User: The target is Bacteriophage T5 Orf172 DNA-binding domain-containing protein.

Target sequence: MWRYGDAPDADLPPPRVDVVYYLRFDARVKIGTSARPRQRLAAIRHDELLAFEPGDRARERERHIRFAALREGGEWFRADRDLLSFVADLRGDTDPWHAYARWIGDAYRARG

Starting binder: MSEREREREREFEAVFDLLLKRGQPEAIEYVLPYIYKGAKADGVSDAELDAAFKRFLARARANPIYAKYYR

Computed backbone of the complex, before any changes:
């Protein structure tokens, strides 16, 4: 019988799964990217994680361009209806951390 | 809910208790994929795994050591 807590190999690095993240703080949304979102988001003040999507700097740049009219400084954008609707579609009904865990699990299976 | 599903639910809760007691939030990134792989090998359905992880997130968000990492 497999026991779920048995002998995890803590020496194996996690698979790299780059994400583009969407964080709300007050009336603004930060659009950023990270290969280590847990650590990155812990260092950023936010009220809520709105969504992840798979992607790196190229995907992040595409989103920054798409919502450029909403930019208020740095990587922060006004929480406009169009941006919030886009992000809601990305998230769907799945908790963003749940989605991330699935992508990490899929990447582990691909390693083989 | 079948008795098999109840037994697996209890097993997941025990594993998540152990993970949360370790107090090392970064270690979870190494362990979650391993748990996913092991559970799938034991025939745990995707629905059971999703429900178990949802409960883990709720518990992590209530734990002061982990809460800021799952906000």
């Amino acid at each position: 019988m497999w026991r779920y807590g048995d002998a995890p190999d803590a020496d194996l690095p996690p698979p790299r799964v780059d994400v583009v993240y969407y964080l709300r703080f007050d009336a603004r949304v930060k659009i950023g990217t990270s290969a280590r979102p847990r650590q990155r988001l812990a260092a950023i003040r936010h009220d809520e994680l709105l969504a992840f999507e798979p992607g790196d700097r190229a995907r992040e740049r595409e989103r920054h361009i798409r919502f450029a009219a909403l930019r208020e400084g740095g990587e922060w954008f006004r929480a406009d209806r169009d941006l919030l609707s886009f992000v809601a579609d990305l998230r769907g009904d799945t908790d963003p951390w749940h989605a991330y865990a699935r992508w990490i699990g899929d990447a582990y299976r691909a390693r083989g | 809910m079948s008795e098999r599903e109840r037994e697996r639910e209890r097993e997941f809760e025990a594993v998540f208790d152990l993970l949360l007691k370790r107090g090392q939030p970064e270690a979870i990134e190494y362990v979650l994929p391993y748990i996913y792989k092991g559970a799938k090998a034991d025939g745990v359905s995707d629905a059971e795994l999703d429900a178990a992880f949802k409960r883990f997130l709720a518990r992590a968000r209530a734990n002061p050591i982990y809460a800021k990492y799952y906000r």

Model: Every structure and outcome here is computed, with no binder synthesized or tested.

User: Binder F12 and L57 have no reliable contacts, since the starting design lacks a settled pose. Is F12D with L57Y a gain, a loss or neutral?

Model: Neutral, by prediction. The pose remains uncertain, and the starting design stays the incumbent.

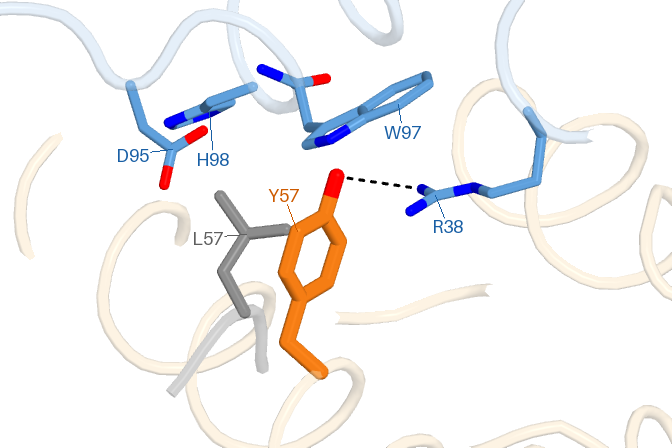
L57Y beside target R38, D95, W97 and H98, with the old side chain gray, the new orange and the target blue. Here and below, any dashes link polar atoms that lie close in one sampled model; only those that persist from model to model count as bonds in the text.

User: Binder F53, R61 and Y69 also lack defined partners. Do F53D, R61S and Y69R make a better binder?

Model: No, a poorer one is predicted. There is no trustworthy pose to explain why.

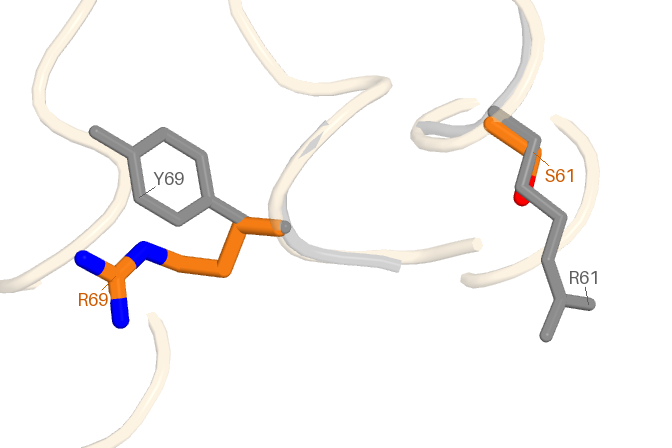
Y69R and R61S, with the old binder overlaid on the new pose.

User: Do P33G in helix 2 and A39G in a loop, both without established contacts, improve binding?

Model: Yes, predicted binding rises, and both carry forward. A defined pose emerges, with G33 grazing target I104, G105 and Y108, and G39 making no lasting contact. Removing proline may let helix 2 settle against the target, though neither replacement is isolated.

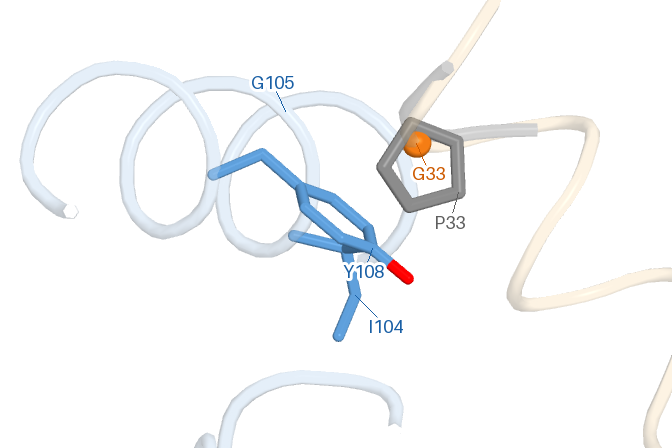
P33G beside target I104, G105 and Y108.

User: Binder D50 forms a salt bridge with target R102, and binder Y70 rests against target R38 and W97. Do D50L and Y70Q change the hold?

Model: Yes, the modelled hold is far weaker, and the pose becomes uncertain. Leucine cannot pair with arginine's charge and glutamine has no aromatic ring, so either could be responsible.

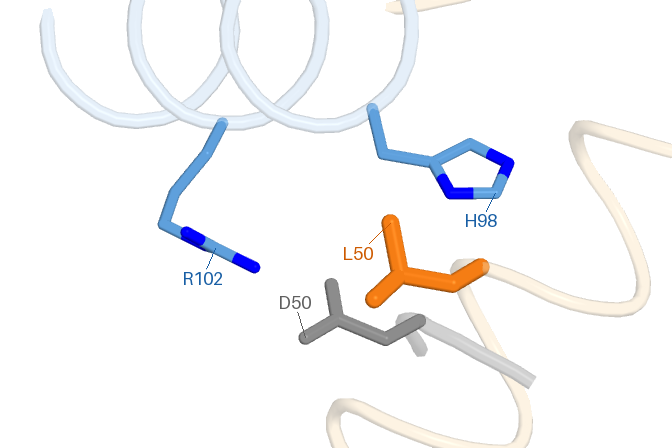
D50L beside target H98 and R102.

User: Binder L18 brushes target A7, while binder Y30 lies against target P13 and P14. Will L18R with Y30F bind worse?

Model: No, better in the prediction, making this the incumbent. R18 grazes target Y4, and F30 meets target P14 and I104. Binder Y34 and K37 both gain contact with target D11, K37 through a salt bridge. Phenylalanine, lacking the hydroxyl, plausibly suits the nonpolar patch, but L18R may contribute.

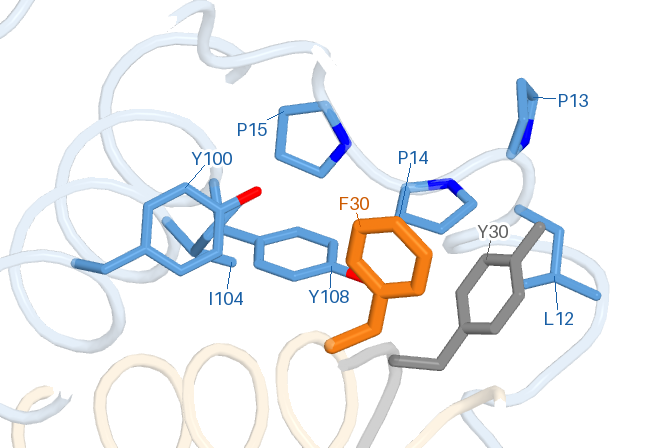
Y30F among target P13, P14, P15 and I104.

User: Binder F30 contacts target P14 and I104, G33 skims target A101, I104, G105 and Y108, and F53 covers target H98 and A101. True or false: F30R, G33K and F53Y together outperform the incumbent.

Model: False, they are predicted to fall far short, with no reliable pose. Two long, charged side chains probably fit poorly against this largely nonpolar surface.

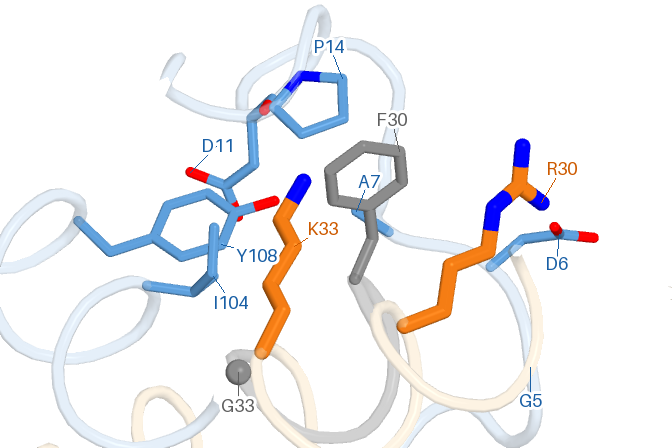
G33K and F30R overlaid on the earlier pose, near target P14, I104 and Y108.

User: Binder F30 sits on target P14 and I104, and loop residue G38 just reaches target W2. Is F30Y with G38K a gain, a loss or neutral?

Model: A predicted loss. The pose shifts, Y30 keeps target P14 but loses I104, and K38 finds no steady partner. This supports a preference for phenylalanine at binder position 30 without isolating it.

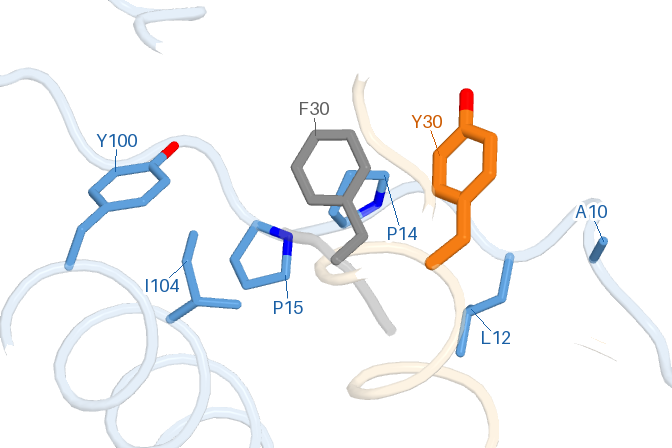
F30Y near target P14, P15, Y100 and I104.

User: Binder R22 lightly touches target D6, and binder I35 has no stable contact. Do R22E and I35R make a better binder?

Model: No, the model makes it a poorer one. Neither new residue engages the target, yet binder Y34 and K37 lose target D11, suggesting an indirect effect.

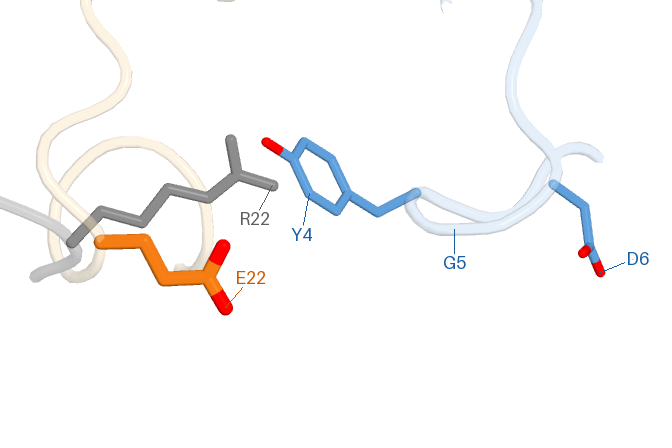
R22E near target Y4, G5 and D6.

User: Binder D50 hydrogen-bonds to target H98 and pairs with R102, while binder Y70 contacts target R38 and W97. Do D50T and Y70H improve binding?

Model: No, predicted binding drops sharply, and no clear pose remains. Threonine lacks the charge and histidine offers a smaller, more polar ring, so both contact sites may suffer.

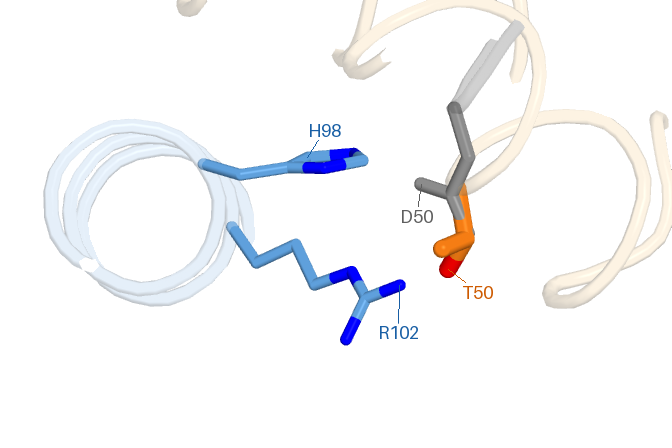
D50T overlaid on the earlier pose, beside target H98 and R102.

User: Binder V15 leans on target Y4. Binder Y34 contacts target A7, P8 and Y108 and hydrogen-bonds to D11. Do V15Y and Y34E alter the hold?

Model: Yes, the predicted hold weakens and the pose is unresolved. Glutamate removes a ring and may repel target D11, though added bulk at binder position 15 could also matter.

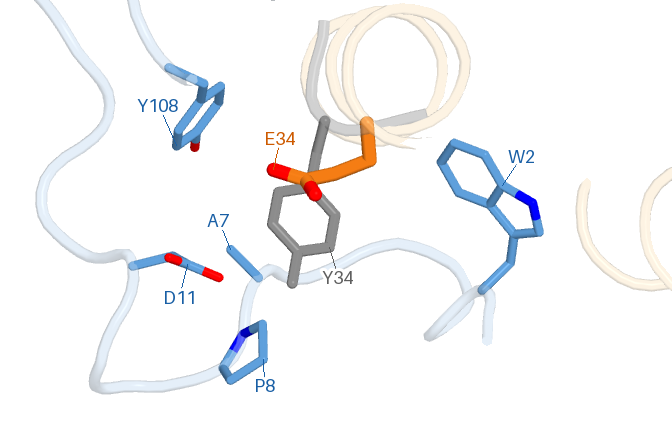
Y34E overlaid on the earlier pose, among target A7, P8, D11 and Y108.

User: Binder I35 has no regular partner, and Y70 lies against target R38 and W97. Will I35K with Y70F bind worse?

Model: Yes, worse by prediction. K35 only brushes target W2, and F70 keeps target R38 but loses W97. Binder Y34 also leaves target A7 and D11, so the cost may be spread across the interface.

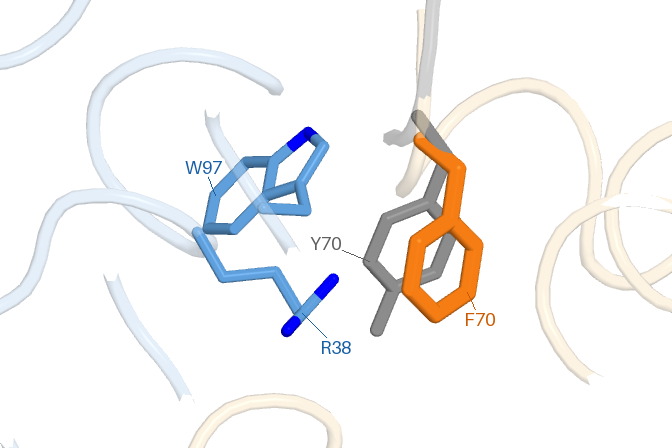
Y70F beside target R38 and W97.

User: Take those two positions again, plus binder F53, which rests on target H98 and A101. True or false: I35R, F53L and Y70F beat the incumbent.

Model: False, they are expected to underperform. L53 and F70 keep the same partners, and R35 grazes target Y4. The cause may lie elsewhere, as binder Y34 loses packing with target D11 and binder Y36 loses its hydrogen bond to target H98.

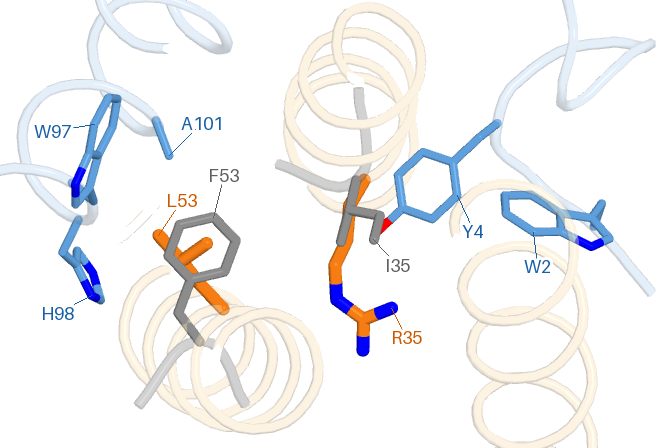
F53L and I35R with target W2, Y4, H98 and A101.

User: Binder I35 is unengaged, K37 pairs with target D11 and touches Y108, and binder Y69 meets target R38 and A42. Are I35D, K37W and Y69Q a gain, a loss or neutral?

Model: A computed loss. D35 hydrogen-bonds to target Y4, W37 lies on target G105, Y108 and R109, and Q69 hydrogen-bonds to target R38. These apparently fail to repay the lost salt bridge and the reduced contacts of binder Y34 and Y36.

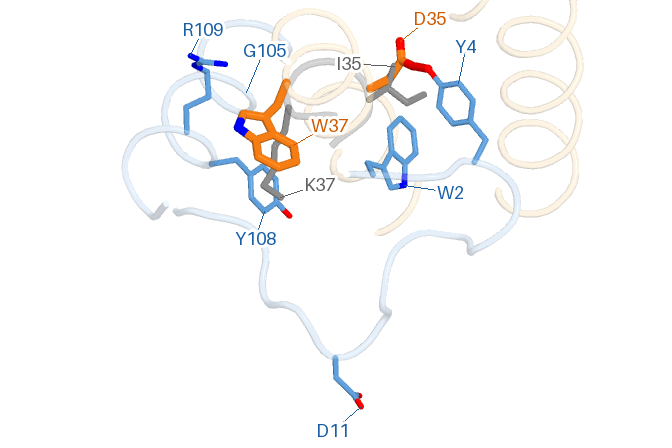
K37W and I35D with target Y4, D11, Y108 and R109.

User: Binder R8 has no steady contact, Y34 touches target A7, P8, D11 and Y108, and binder Y36 touches target H98, A101 and R102. Do R8I, Y34W and Y36L make a better binder?

Model: Yes, a far better one is predicted, and all three carry forward. I8 meets target W2, W34 spans target Y4, P8 and Y108, and L36 fits against target A101 and R102. Binder E29 gains target W97 and A101, while binder K37 gives up target D11. Broader nonpolar packing probably helps, though no single replacement can take the credit.

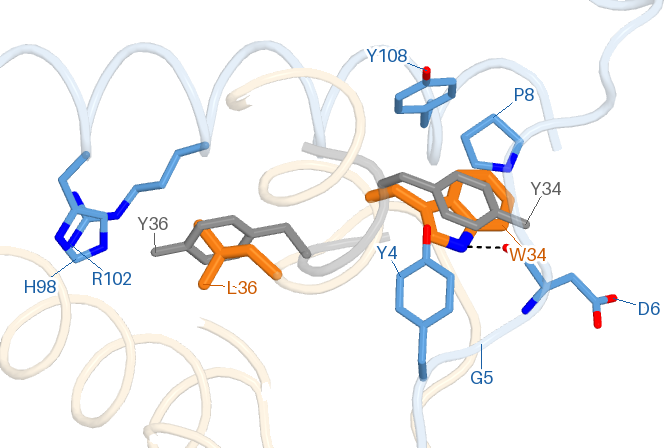
Y34W and Y36L with target Y4, P8, R102 and Y108.

User: Binder V44 lacks a stable partner, Y69 makes a backbone hydrogen bond to target R38, and Y70 sits on target W97. Do V44I, Y69F and Y70V improve binding?

Model: No, predicted binding is much worse, without a dependable pose. Losing the ring against target W97 is one plausible cause.

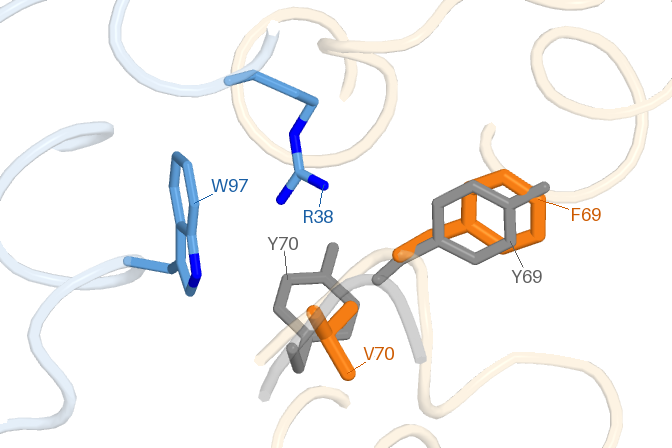
Y70V and Y69F overlaid on the earlier pose, near target R38 and W97.

User: Binder E29 forms a salt bridge with target R38 and lies along W97, Y100 and A101. Binder A41 touches target W2. Do E29F and A41M change the hold?

Model: Yes, the computed hold weakens greatly. F29 contacts target R38, W97 and Y100, and M41 keeps target W2. Packing probably cannot substitute for the charge pair here, even though binder E26 now pairs with target R38.

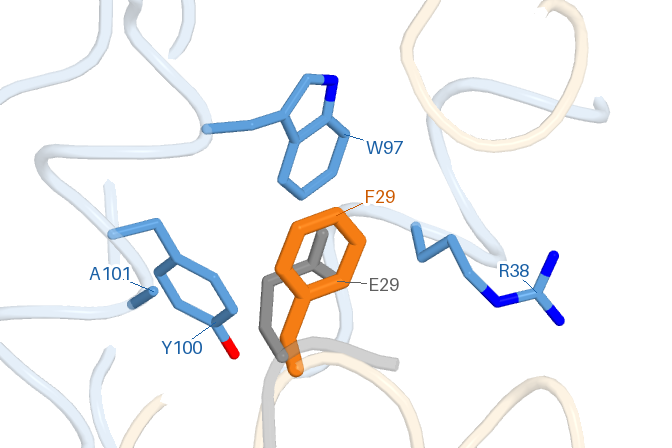
E29F among target R38, W97, Y100 and A101.

User: Binder K40 makes no lasting contact, and Y69 has its backbone bond to target R38. Will K40H with Y69G bind worse?

Model: Yes, far worse in the model. H40 stays unengaged, and G69 only skims target R38, L41, A42 and W97. The pose shifts, breaking binder E29's salt bridge. Glycine may loosen helix 4.

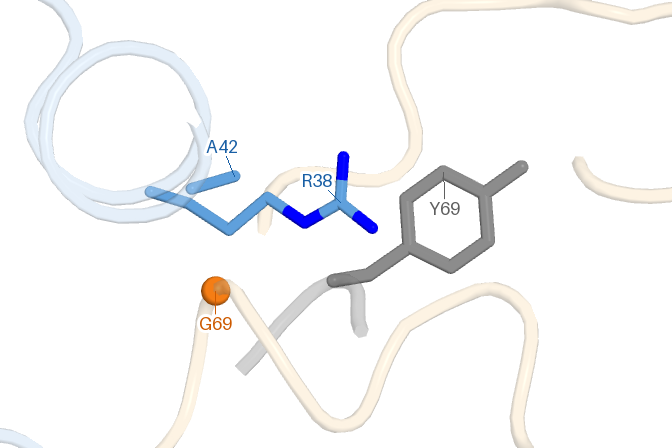
Y69G near target R38 and A42, with the old binder overlaid on the new pose.

User: Which design is best overall, and what does this target want?

Model: The incumbent carrying R8I, L18R, Y30F, P33G, Y34W, Y36L and A39G is predicted to bind far better than the start.

Final binder: MSEREREIEREFEAVFDRLLKRGQPEAIEFVLGWILKGGKADGVSDAELDAAFKRFLARARANPIYAKYYR

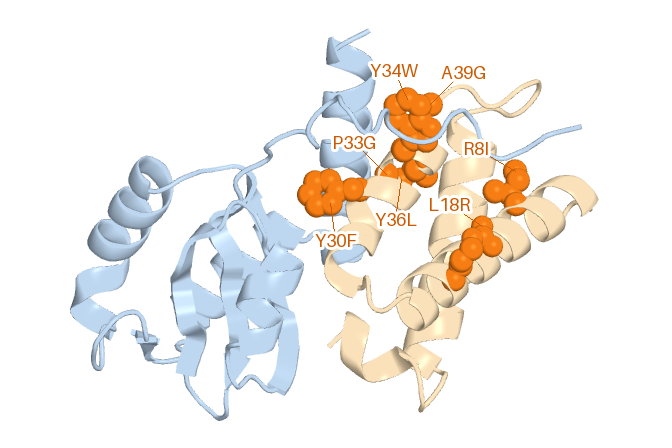
The final complex, with the target pale blue, the binder pale orange and changed side chains as orange spheres.

The predictions favor a largely nonpolar face on binder helix 2: phenylalanine at 30 for target P14, P15 and I104, a tiny residue at 33, a large aromatic at 34 for target Y4, P8 and Y108, and leucine at 36 for target A101 and R102. Binder I8 and I35 add packing against target W2.

Around that face, they favor acidic binder residues facing target arginines: E29 with R38, D50 with R102 and D46 with R109. Binder K37 and R61 pair with target D106 and D95. They also favor keeping binder F53 against target H98, Y69 by target R38 and Y70 on target W97.

They disfavor charges at binder positions 30 and 33 to 35, removing the acids at 29 and 50, and replacing the tyrosines at 69 and 70. Since the replacements come in groups, each single-position preference remains an inference.